# Designing a minibinder against a DUF3168 domain-containing protein

The binder covers a surface of the target, a DUF3168 domain-containing protein, made mainly of the N-terminal helix and the loops and short strand that follow it. Small and hydrophobic side chains line the middle of this patch, with charged groups and exposed backbone around them. The 94-residue minibinder lays its first two helices and their connecting loop across it.

Target sequence: MTFDEIRIAIESRMVAWDGVPVAYDGAPNGPSVDTAIANQEPWVRLTIQHGDSFVAGLGSEPCVRRPGLIMCQVFTKDNQGSRQAYQIADSLAAHLQFWRTGHLETLASSVQRVGPSEGNYQLNVTTPFRVG

Starting binder sequence: SDSDDELVEIVLEFIEAALKKARKGKGFDKDQLMYIFETMLENLSKEQVERVLKRVMEIKEEIKEEGEENKAVKELFEAMIKALEKRLEEMEQQ

A model of the two together, with the target as the first chain:
Amino acid sequence: MTFDEIRIAIESRMVAWDGVPVAYDGAPNGPSVDTAIANQEPWVRLTIQHGDSFVAGLGSEPCVRRPGLIMCQVFTKDNQGSRQAYQIADSLAAHLQFWRTGHLETLASSVQRVGPSEGNYQLNVTTPFRVG
Amino acid sequence: SDSDDELVEIVLEFIEAALKKARKGKGFDKDQLMYIFETMLENLSKEQVERVLKRVMEIKEEIKEEGEENKAVKELFEAMIKALEKRLEEMEQQ
């Protein structure tokens, strides 16, 4: 899979998630995301972080492996506790972890607490993937 | 495998997910979805675009027969079909 095919697979999977509005990296947000941001309602930003590609295998024909992370930044309203953010994180993890399509497969999701910032409470949900 | 069928199936999964959002009316952002969809089409061969278009037309007729068509679903189908047809025209001029 090329890097762009990896993007297509992950973005297609993320569109199927039945949760809060999602902002996709480089795409226009649209009314539901813009409203969520303006009103400090829950929303998610999806980004893809690629690791270093490397050659694997023995012999004369190289095989390329492409590790990476599906990065979901979860935003909820600050000063209302963290329960909603963790519930969204659980829903994201259930949707994204241990998923396989073609040569791409994902591993267990993890949560990193970022906490309050600029009126939002933030968690990061990271789901490692490998291709190859 | 990394076959042509797998990429077509991924794009079709996107289409079905986008239509589900349009049917619910919740979390539906047409311009966002169309931007993502159009960037996916740049990865497809002519034959793959033709297969996607054929399947989109079939899904449209199935939804119409089931009476599940709403304004958002209709607008999304029209936009996707236009994008697929435009892509085919561009590829025929190459």

Every structure and every effect on binding described here is computed, not measured. Each mutant is made from the best design so far and compared with it.

1. What does K20R do in the binder's first helix, where Lys20 has no steady contact with the target? The mutant scores about level with the starting design, and the change is not kept. Arg20 only grazes target Ala16, so exchanging one long, positive side chain for another probably matters little at this edge of the interface.

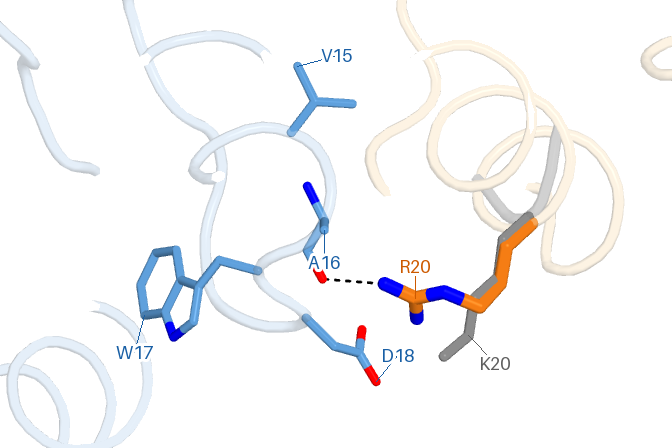
K20R beside target Val15, Ala16, Trp17 and Asp18, with the old side chain in gray, the new one in orange and target residues in blue. The close-ups each come from a single predicted structure, whose polar contacts are dashed; the text follows the consensus of the predictions, so the two can differ.

2. How does I10K/L33F fare? Binder Ile10 rests against target Ile8 and Ala9 and hydrogen-bonds through its backbone to Ser12, while Leu33, in the binder's second helix, meets target Val15. The pair is predicted to weaken binding and is dropped. Lys10 still meets target Ala9 and Ser12 but leaves Ile8 for Thr101, and Phe33 finds no lasting partner. Target Ser12 also loses its contact with binder Met40 and its bond to the Phe14 backbone. Poorer hydrophobic cover of the target helix is a likely cause, though either change could be responsible.

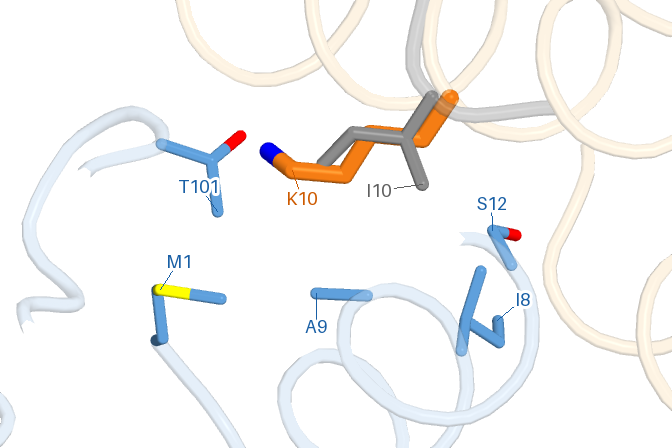
I10K with target Met1, Ile8, Ala9, Ser12 and Thr101.

3. What follows from Q32L? In the binder's second helix, Gln32 hydrogen-bonds to the backbone of target Val22 and Asn29 and lies against Tyr24. The mutant scores below the starting design, which stays in place. Leu32 still touches target Tyr24, but its side chain cannot form hydrogen bonds. The exposed backbone here seems to call for a polar partner.

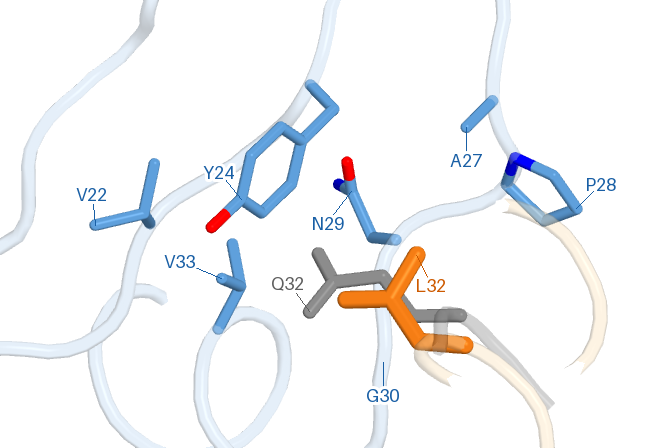
Q32L among target residues including Val22, Tyr24 and Asn29.

4. What happens with G27N, in the binder's connecting loop, where Gly27 just brushes target Ser32? This change is expected to enhance affinity and is carried forward. Asn27 hydrogen-bonds to the backbone of target Gly19 and leans on Pro21. Asparagine tolerates many of the backbone shapes that glycine adopts, so it may preserve the turn while extending an amide toward the target.

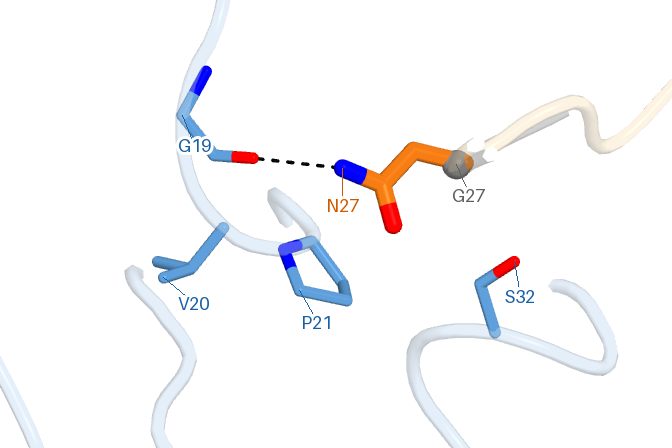
G27N with target Gly19, Val20, Pro21 and Ser32.

5. What is the effect of A17G, where Ala17 of the binder's first helix sits against target Val15 and Ala16? The mutant scores below the best design so far and is set aside. Gly17 hardly reaches either residue. In this design the methyl group probably supplies useful packing, and glycine's flexibility may also make the helix less steady.

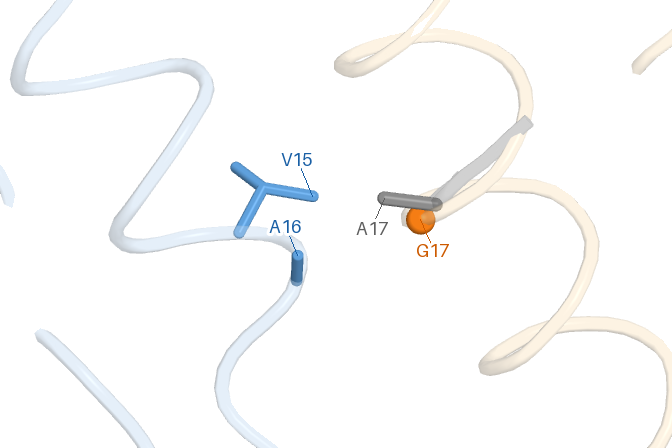
A17G opposite target Val15 and Ala16.

6. How does the binder's second helix take I36L/T39W? Ile36 touches target Tyr24, and Thr39 hydrogen-bonds to target Arg7 through its side chain and backbone. Together the changes are expected to reduce affinity, and the mutant is discarded. Leu36 stays on target Tyr24, whereas Trp39 lies against Arg7 without bonding to it. The backbone bonds from binder Ile10 and Phe14 to target Ser12 also disappear. Replacing a small hydroxyl-bearing residue with a bulky ring may shift the binder, but the effects of the two changes cannot be separated.

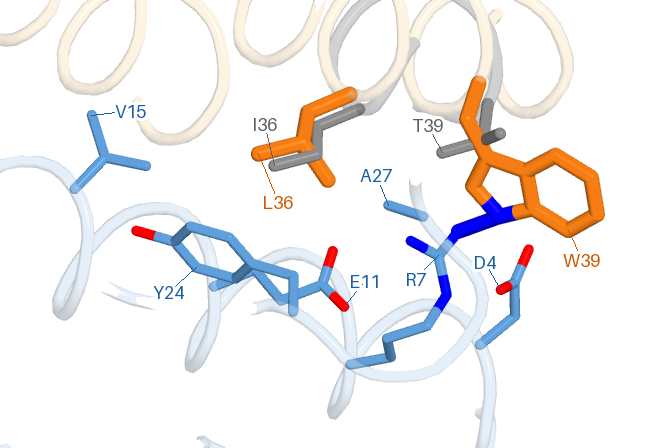
I36L/T39W with target Asp4, Arg7, Glu11, Val15, Tyr24 and Ala27.

7. What comes of E6D/N43H? Binder Glu6 skims target Gly102 and His103, while binder Asn43 hydrogen-bonds to target Asp4 and touches Ile8. Binding is predicted to weaken, so neither change is kept. The shorter Asp6 brushes only target Gly102. His43 retains the contacts of asparagine and adds packing and a hydrogen bond with target Glu5. The contacts do not explain this result, a reminder that an extra modelled hydrogen bond need not improve a design.

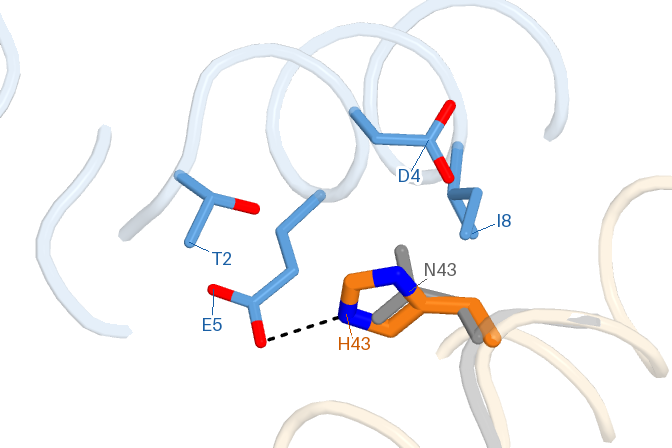
N43H near target Thr2, Asp4, Glu5 and Ile8.

8. What does Y35L do, given that Tyr35 of the binder's second helix lies over target Ala27 and Pro28? The mutant scores far below the best design so far and is dropped. Leu35 touches the same target residues, so the difference presumably lies in how it touches them. A flat aromatic ring stacks well against proline, and a branched aliphatic side chain offers no such face.

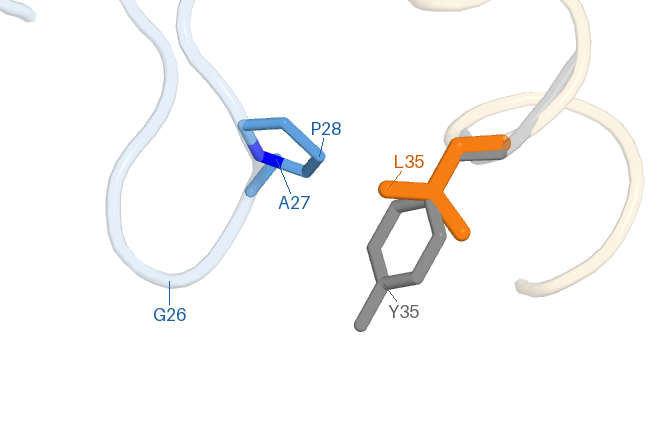
Y35L against target Gly26, Ala27 and Pro28.

9. And how does Y35V fare, with valine replacing that same ring over target Ala27 and Pro28? It is predicted to weaken binding, though less severely than leucine, and Tyr35 stays. Val35 keeps these neighbors, while binder Glu6 settles against target Gly102 and binder Gln32 gains a bond to the backbone of target Pro28. Those additions may soften the loss, but both replacements suggest that this loop prefers tyrosine's broad ring.

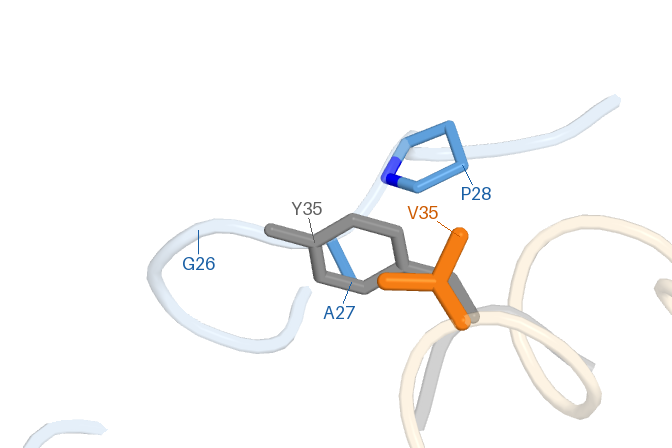
Y35V against target Gly26, Ala27 and Pro28.

10. What happens with F14N? In the binder's first helix, Phe14 covers target Ser12 and Val15, and its backbone hydrogen-bonds to Ser12. The change is expected to reduce affinity sharply and is not kept. Asn14 touches target Ser12 but no longer Val15, and the backbone bonds from binder positions 10 and 14 are gone. A small polar amide probably cannot fill the hydrophobic space that the phenyl ring occupies.

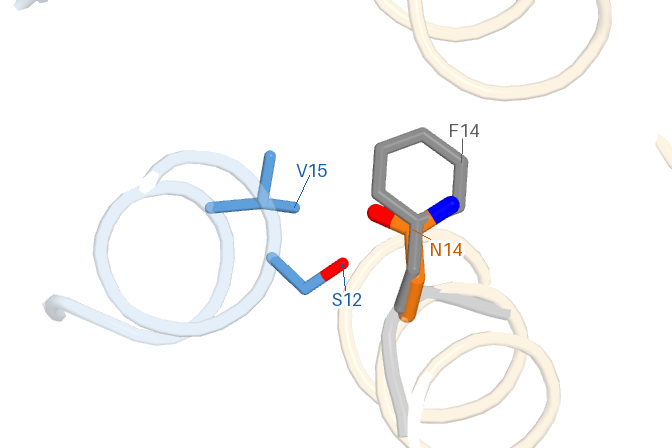
F14N facing target Ser12 and Val15.

11. What about E13Y, one position earlier in the binder, where Glu13 makes only glancing contact with target Ser12? This mutant scores above the best design so far and takes its place. Tyr13 lies along target Ser12, Arg13 and Ala16 and hydrogen-bonds to Arg13. The likely benefit is a ring that covers more of the target helix while still offering a polar group. The backbone bonds from binder Ile10 and Phe14 to target Ser12 vanish here too, so their loss alone is unlikely to explain the earlier setbacks.

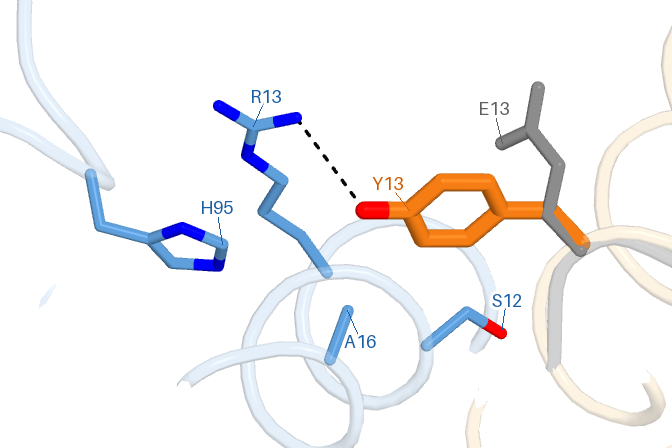
E13Y with target Ser12, Arg13, Ala16 and His95.

12. What is the effect of F28M/I36V, when Phe28 in the binder's loop grazes target Ser32 and binder Ile36 meets target Tyr24? The pair is predicted to weaken binding greatly and is discarded. Met28 has no stable target contact, and Val36 still reaches Tyr24. Binder Asn27 loses its hold on target Gly19 and Pro21, while binder Lys21 trades packing against target Val15 for bonds to the backbone of Val15 and Trp17. Phe28 may brace the loop, or valine may be too small for its site, but neither change is tested alone.

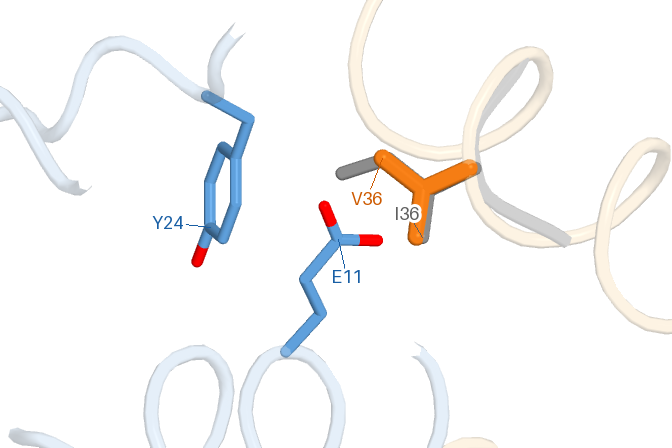
I36V beside target Glu11 and Tyr24.

13. How does L7M/I36L compare, given that binder Leu7 touches target Ile8 and binder Ile36 touches target Tyr24? It is predicted to strengthen binding, and both changes are carried forward. Met7 keeps target Ile8 and extends to Glu5, while Leu36 remains against Tyr24. The longer, flexible methionine may fit the start of the target helix better, though the credit cannot be divided. Since I36L also appears in the lower-scoring mutant 6, its companion change or the surrounding design probably matters.

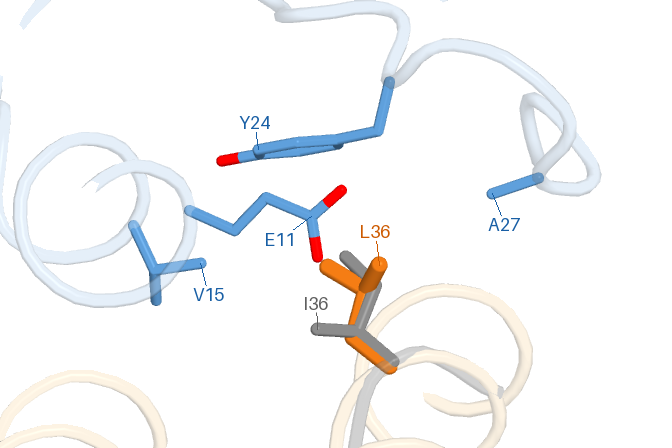
I36L with target Glu11, Val15, Tyr24 and Ala27.

14. What does E6M do, now that binder Glu6 rests on target Gly102 and hydrogen-bonds to the backbone of His103? Predicted affinity is essentially unchanged, and Glu6 stays. Met6 gives up the hydrogen bond and lies against target Met1 and Gly102. A polar contact seems to be exchanged for a nonpolar one of similar worth.

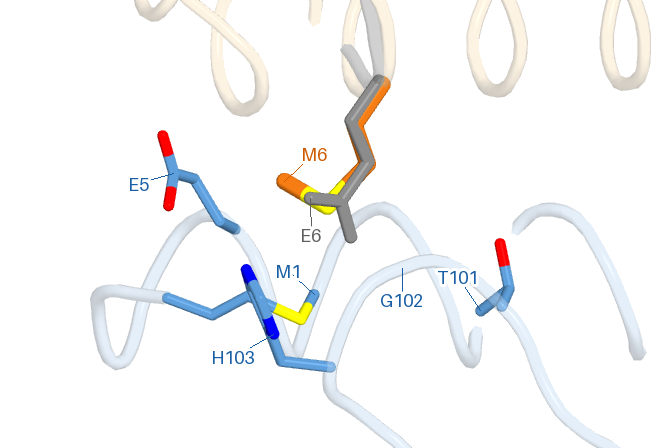
E6M near target Met1, Glu5, Thr101, Gly102 and His103.

15. How does A17G fare in the present design, where binder Ala17 still sits against target Val15 and Ala16? This time the mutant scores about the same as the best design so far, which keeps its alanine. Gly17 again hardly reaches those residues, but binder Tyr13 regains close packing with target Arg13. That tyrosine, a helical turn away and absent from mutant 5, may make up for the missing methyl group. The cost of a change can depend on its surroundings.

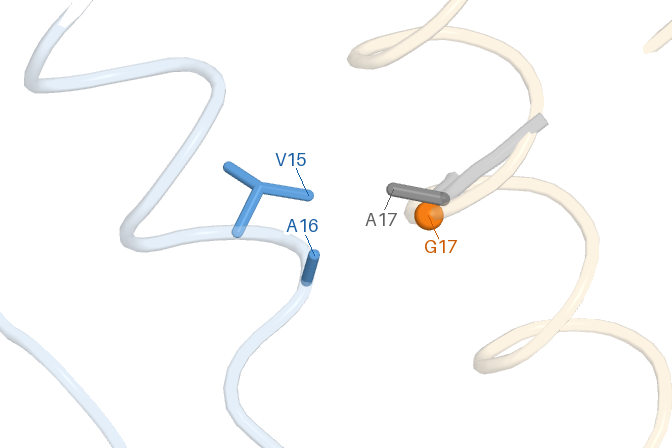
A17G beside target Val15 and Ala16.

16. What results from E6M/K20R, with binder Glu6 engaging target Gly102 and His103 and binder Lys20 lacking a regular partner? The combination leaves predicted binding about where it is and is not adopted. Met6 meets target Met1 and Gly102, and Arg20 brushes target Ala16, just as each does alone. The two peripheral sites appear to act independently.

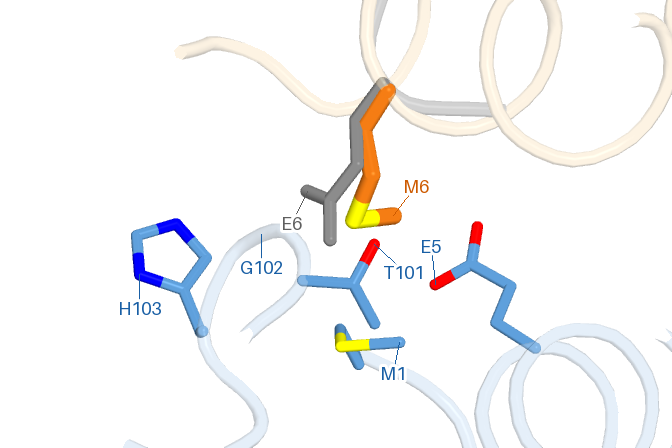
E6M with target Met1, Glu5, Thr101, Gly102 and His103.

The best design overall is mutant 13, which carries L7M/E13Y/G27N/I36L. It scores far above the starting design, and its interface is predicted with confidence.

Final binder sequence: SDSDDEMVEIVLYFIEAALKKARKGKNFDKDQLMYLFETMLENLSKEQVERVLKRVMEIKEEIKEEGEENKAVKELFEAMIKALEKRLEEMEQQ

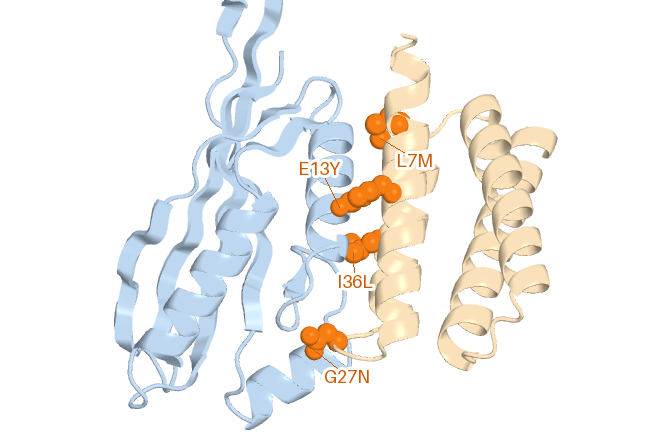
The whole final complex, with the target in pale blue, the binder in pale orange and the side chains changed by L7M/E13Y/G27N/I36L as orange spheres.

What does this target want from a binder? Along its N-terminal helix, the predictions favor broad hydrophobic cover. Binder Met7, Ile10 and Met40 gather around target Ile8, binder Phe14 and Leu33 meet target Val15, and binder Tyr13 adds a ring and a hydrogen bond beside target Arg13. Alanine is the safer choice at binder position 17, although glycine is tolerated in the final design.

Across the target's strand and loops, the predictions favor binder Tyr35 over target Pro28, and amide side chains at binder positions 27 and 32 to bond with exposed backbone. Leucine or isoleucine at binder position 36 serves against target Tyr24. The small polar Thr39 and Asn43 of the binder pair with target Arg7 and Asp4, while binder position 6 accepts glutamate or methionine and position 20 lysine or arginine.

The clearest things to avoid are a small polar residue in place of binder Phe14, an aliphatic one in place of Tyr35, and the loss of the Gln32 amide. The predictions also disfavor I10K/L33F, I36L/T39W, E6D/N43H and especially F28M/I36V, although that evidence applies to each pair as a whole.